A cysteine on a loop, just after a proline and a phenylalanine, is the most distinctive residue of this binding site. It belongs to a SUF system NifU family Fe-S cluster assembly protein from a candidate division KSB1 bacterium, and the sequence here may be a single domain of that protein.

Target: MDLDDLYQEIILEHYKEPKNQGTVADANVHVEGRNPFCGDEIKLTMLVQEGIVQDIKFTGSGCAISQSSASVMTEHIKGKRVEEVKKLFEEFGHLVRGEEHMHEQIDDMDELSAFQGVSAFPTRVKCAMLAWNAMKEGIEKELERYAE

Starting design, a 73-residue minibinder with four helices: QNFFYRLLFLGSGDDEEYEERLAKLEEIDRLFDELMRLANEEERREIRERFYETDGDMDEMMEYLREELRERR

Predicted structure:
């Protein structure tokens, strides 16, 4: 199986059988995002405690890219420190935007690499980033609430 | 080649609404790519920020991209 076939399979599998779908019962973060180009919707719930994303789940509707990106994202950030999550957010953003000098690998890219072909389609970058932007917003709101 | 492209649009709606949306998305991609070829490095950074980081529907984005192109053509 060549690399492009593997990437396509990863996206299709996460679209058809998304991971971490649902609602976190004891969530302290609730956030949603919508892609104005096509109406994709993502709702995230997270339990963020002591600087760690303890649990995360999503619900949503939309294209395969937005839904599979959310599924893969939740697998990669569950259990991680907020600092690591912010770094991963930046690296994934660089990957899908095709930014050459910022394509440094980090240890946990794994299935996230399947989205690199999105960079050829600027409008699809917004789909790939939808869940990630919502996640970042939710974490930032929780950090602001705590500091208040 | 076309498989990845078709994957990008899977799950996007019914046939007629989907085709209209697809046409606008393709036009926006085309306009964006042309603008990136004409813009200098600083302008590309500003345009990417507006494109990826702001709200706006497809019609608003197309109007923005067309105006930027008019300034450079």

All structures and outcomes here are computed, and only experiments could establish whether any design binds. Substitutions are always in the binder, and each design is compared with the best so far, called the working design.

What does F32K do? Binder Phe32, in helix 2, rests against target Pro122.

Prediction: It scores far below the starting design, and the binder can no longer be placed reliably on the target. Aromatic rings sit well against proline, and a flexible, charged lysine is probably a poor replacement.

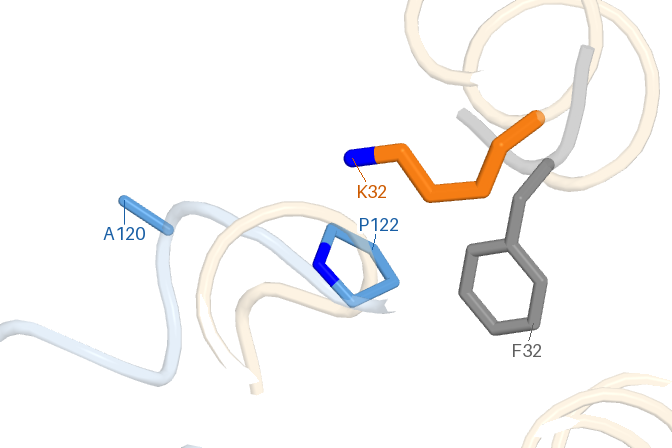
F32K laid onto the earlier pose near target Ala120 and Pro122, with the old side chain gray, the new one orange and target residues blue. In every panel, a dashed line is a polar contact in that particular model; the discussion ignores those that don't recur across predictions.

How does L7Q/D33E/R48L fare? Binder Leu7 contacts target Gln8, Ile11 and Leu12, Asp33 grazes target Pro122, and Arg48 hydrogen-bonds to the backbone of target Arg97.

Prediction: The combination is predicted to be damaging. Gln7 lies against target Leu12 and Ala64, Glu33 has no lasting contact, and Leu48 meets Pro122. Binder Leu8 and Leu10 lose backbone hydrogen bonds to the target. A polar glutamine may unsettle helix 1, but the three effects cannot be separated.

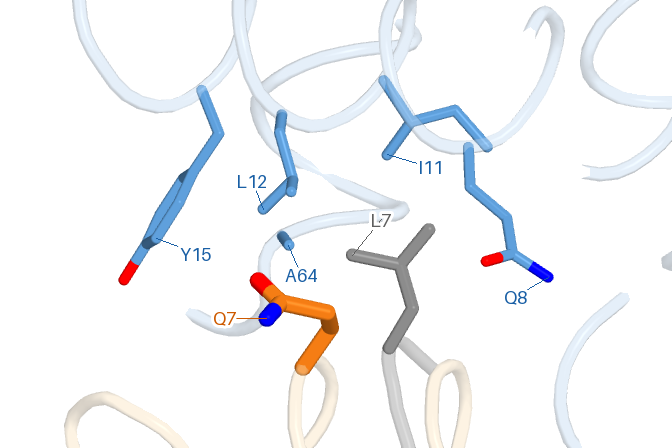
L7Q with target Gln8, Ile11, Leu12, Tyr15 and Ala64.

What about F51Q? In helix 3, binder Phe51 lies against target Pro122 and Thr123 and makes a backbone hydrogen bond with Lys126.

Prediction: This design falls far below the working design, with no dependable binding position. Glutamine could still make a backbone bond, so the likely loss is the ring's broad nonpolar surface.

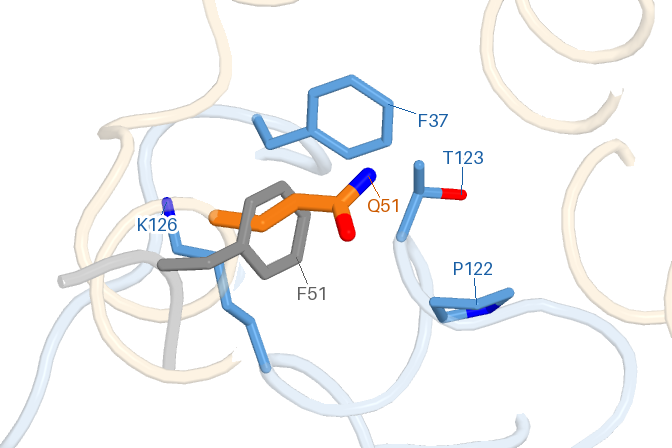
F51Q with target Phe37, Pro122, Thr123 and Lys126.

How does I28Y compare? Binder Ile28, in helix 2, touches target Thr123.

Prediction: It scores below the working design. Tyr28 keeps Thr123 and reaches target Phe37, but contacts shift along helix 1, where binder Leu8 loses target Ile65 and Phe121. The bulkier ring may gain its contact at the expense of the fit elsewhere.

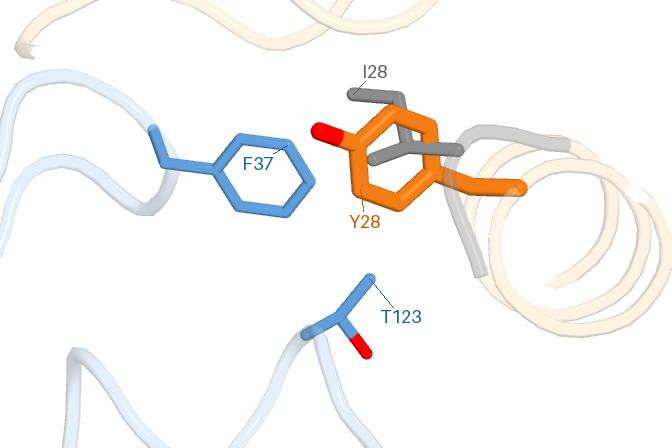
I28Y with target Phe37 and Thr123.

What happens with F51D, which puts an acid where the binder's ring meets target Pro122 and Thr123, near Lys126?

Prediction: The substitution is predicted to be severely damaging and leaves the binder's placement uncertain. Any attraction to the lysine apparently cannot make up for removing the ring and putting a charge in its place.

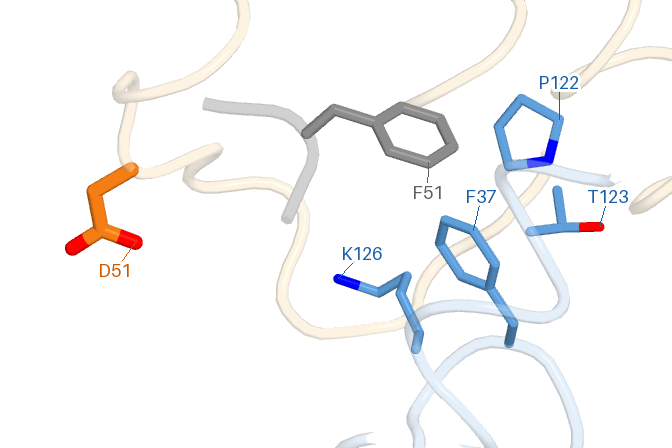
F51D laid onto the earlier pose, with target Phe37, Pro122, Thr123 and Lys126.

What is the effect of T54G? Binder Thr54 sits in the loop after helix 3 and only brushes target Lys126.

Prediction: It scores above the starting design and becomes the working design. Gly54 also only brushes Lys126. Farther away, binder Phe4 gains target Ile65 and Arg124, while Leu7 and Leu8 give up some contacts. Glycine may let the loop turn more easily, though the local contacts do not explain the gain.

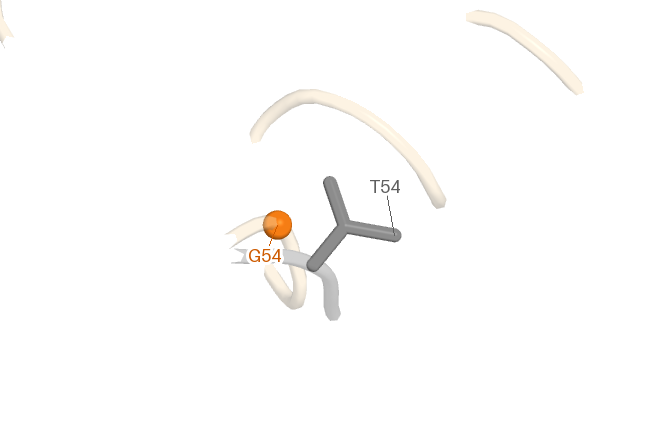
T54G, with no target residue close enough to be drawn.

What does Y52F change? Binder Tyr52 lies against target Arg97, Pro122 and Val125, with a backbone hydrogen bond to Lys126.

Prediction: The substitution is predicted to be tolerated, with no real gain, and is not kept. Phe52 retains all of those contacts, suggesting that the hydroxyl contributes little.

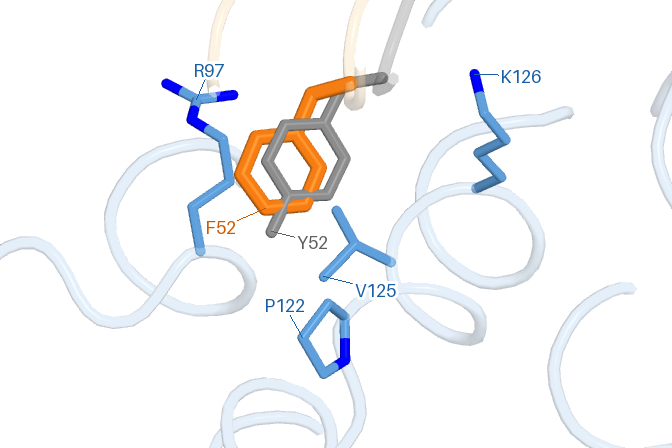
Y52F with target Arg97, Pro122, Val125 and Lys126.

How does F51I fare? In the working design, binder Phe51 touches target Phe37 as well as Pro122 and Thr123, and keeps its backbone bond to Lys126.

Prediction: The design scores far lower. Ile51 holds only Thr123, and the backbone bond is gone. Being hydrophobic is apparently not enough, as a short, branched side chain seems unable to span what the flat ring covers.

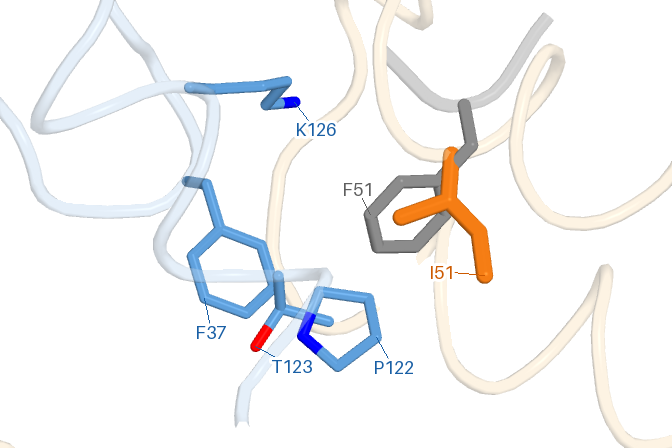
F51I with target Phe37, Pro122, Thr123 and Lys126.

What comes of I28H/G56I/M58D? Binder Ile28 contacts target Thr123, Gly56 skims target Pro36 and Phe37, and Met58, in helix 4, leans on Phe37.

Prediction: Together they are predicted to be very damaging. His28 touches Phe37 and Thr123, Asp58 stays against Phe37, and Ile56 makes no consistent contact. Binder Tyr52 also loses its backbone bond to target Lys126. Polar groups crowding the target's aromatic ring are a plausible cause, as is a stiffer loop without glycine.

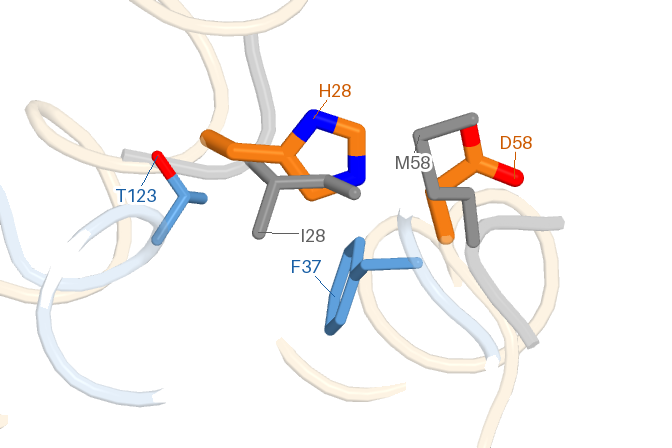
M58D and I28H with target Phe37 and Thr123.

What does F4W do? Binder Phe4, in helix 1, sits among target Ile11, Ile65, Gly117, Val118, Phe121 and Arg124.

Prediction: It is predicted to be advantageous and joins T54G in the working design. Trp4 keeps those neighbors, adds target Phe115 and hydrogen-bonds to the backbone of Gly117. The larger indole probably fills this mostly nonpolar pocket better, and its ring NH offers a donor that phenylalanine lacks.

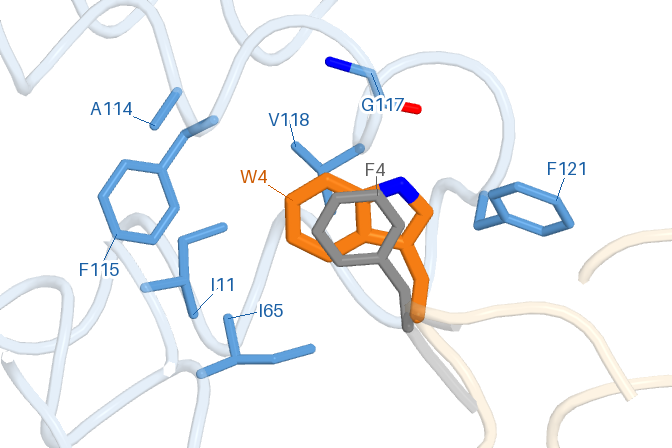
F4W with target Ile11, Ile65, Ala114, Phe115, Gly117, Val118 and Phe121.

How does S12K/F51V/D55G compare? Binder Ser12 has no lasting target contact, Phe51 touches target Phe37, Pro122, Thr123 and Lys126, and Asp55 grazes target Pro36.

Prediction: This design scores below the working design. Val51 keeps only the backbone bond to Lys126, and neither Lys12 nor Gly55 engages the target consistently. A new salt bridge from binder Glu53 to target Arg97 does not rescue it. The missing ring is the likeliest cause, given the earlier results at position 51.

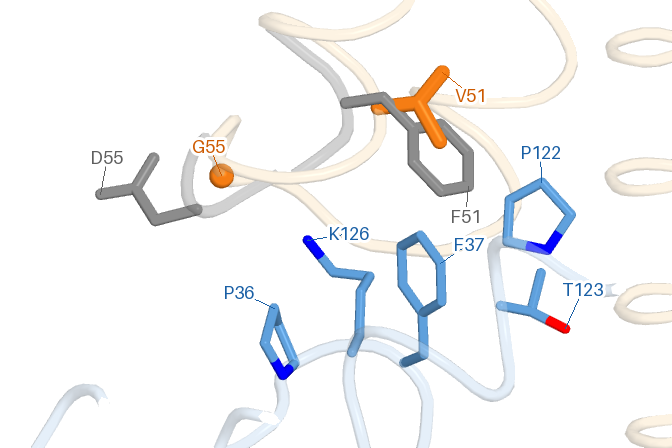
F51V and D55G with target Pro36, Phe37, Pro122, Thr123 and Lys126.

What happens with Y5F/L25V/D55E? Binder Tyr5 contacts target Phe121 and Arg124, Leu25 contacts target Phe37 and Thr123, and Asp55 lies at the edge of target Pro36.

Prediction: The score drops far below that of the working design. Phe5 loses steady contact with the target, Val25 keeps only Thr123, and Glu55 still skims Pro36. Binder Trp4 loses target Ile65, Arg124 and its bond to Gly117. The Tyr5 hydroxyl may help seat helix 1, but no design tests that alone.

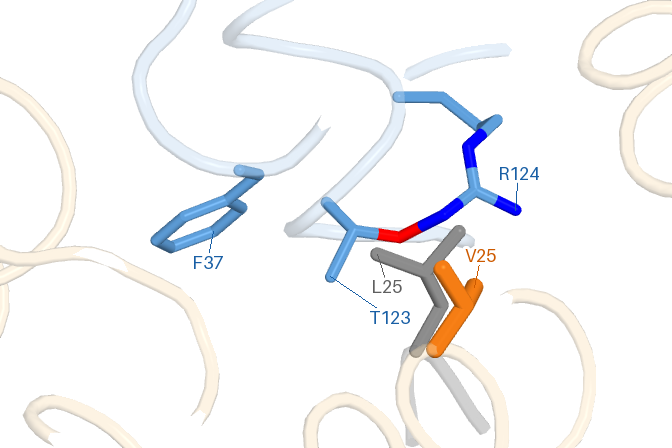
L25V with target Phe37, Thr123 and Arg124.

What about R21Y? Binder Arg21, in helix 2, touches the target's loop cysteine, Cys38.

Prediction: It scores about level with the working design and is not adopted. Tyr21 touches Cys38 too, so this contact seems indifferent to which of the two large side chains supplies it.

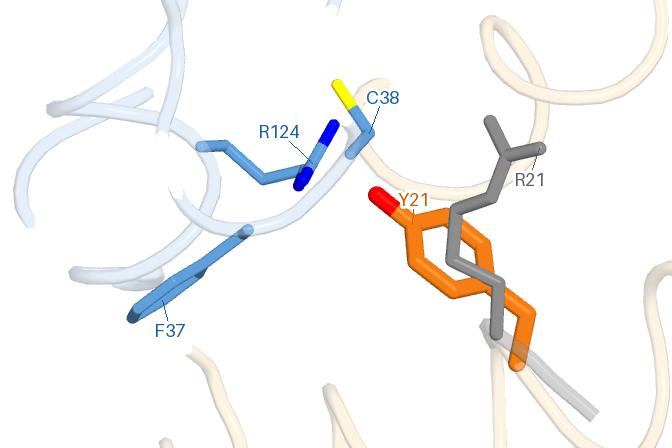
R21Y with target Phe37, Cys38 and Arg124.

How does R21E/L25S/G56D fare? Binder Arg21 meets target Cys38, Leu25 lies against target Phe37 and Thr123, and Gly56 lightly touches target Pro36 and Phe37.

Prediction: The trio scores above the working design, and all three are carried forward. Glu21 forms a salt bridge with target Arg124, and Ser25 hydrogen-bonds to the same arginine while staying against Thr123. Asp56 remains peripheral. Giving that positive charge polar partners probably helps, though no single substitution can take the credit.

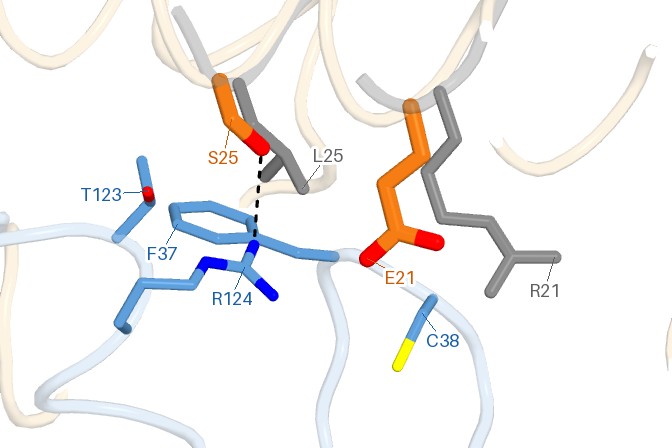
L25S and R21E with target Phe37, Cys38, Thr123 and Arg124.

What is the effect of R48M? Binder Arg48 forms a salt bridge with target Glu99 and hydrogen-bonds to the backbone of target Arg97, close to that residue's own positive charge.

Prediction: It is predicted to be tolerated without improving anything, so Arg48 stays. Met48 only brushes Glu99, and binder Gly54 loses a backbone bond it had formed with target Lys126. Relief from charge repulsion may offset the lost bonds.

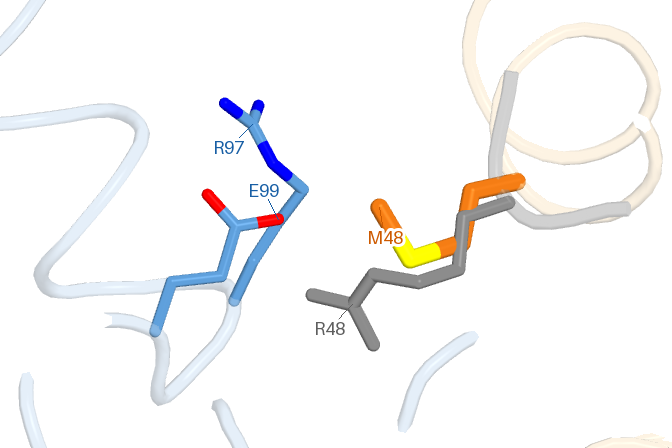
R48M with target Arg97 and Glu99.

What does D55G do alone? Binder Asp55, in the loop after helix 3, makes glancing contact with target Pro36.

Prediction: The score is essentially unchanged, and the substitution is not kept. Gly55 is just as marginal a contact, so the side chain here probably matters little.

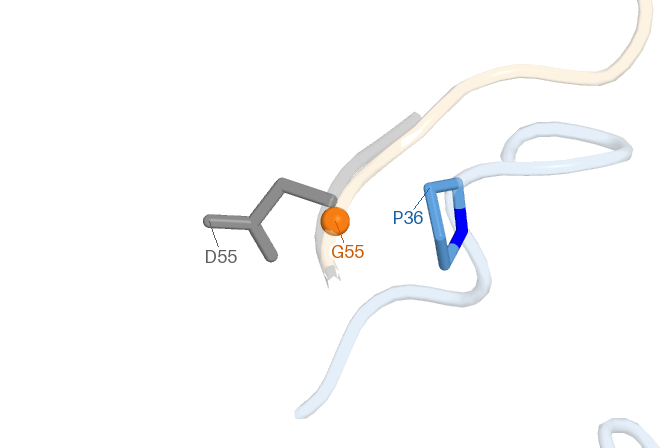
D55G with target Pro36.

The best design overall carries F4W/R21E/L25S/T54G/G56D. It scores far above the starting design, and its interface is predicted with confidence.

Final design: QNFWYRLLFLGSGDDEEYEEELAKSEEIDRLFDELMRLANEEERREIRERFYEGDDDMDEMMEYLREELRERR

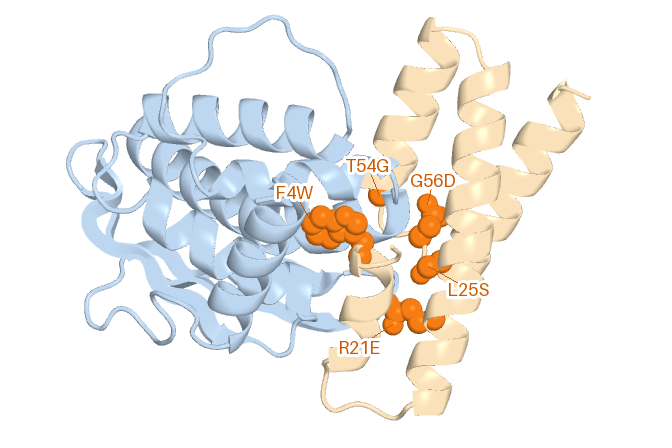
The final complex, with the target pale blue, the binder pale orange and side chains that differ from the start as orange spheres.

The predictions favor aromatic side chains at the heart of this interface. Tryptophan at binder position 4 suits the pocket around target Ile11, Ile65, Phe115 and Val118, and can bond to the Gly117 backbone. Around target Pro122, they favor phenylalanine at positions 32 and 51, with tyrosine or phenylalanine at 52. Lysine at 32 scores poorly, as does every polar or aliphatic replacement tried at 51.

Polar groups are favored where the target offers a partner. Glu21 and Ser25, introduced together with Asp56, engage target Arg124. Binder Asp29 hydrogen-bonds to target Thr123, although it is never varied. Glycine is preferred to threonine at loop position 54, while positions 48 and 55 have some latitude.

Tyrosine at 28 is best avoided in favor of the more compact isoleucine. On weaker evidence, from combined substitutions only, the predictions also favor keeping Tyr5 and Leu7 in helix 1, and keeping nonpolar Met58 against target Phe37.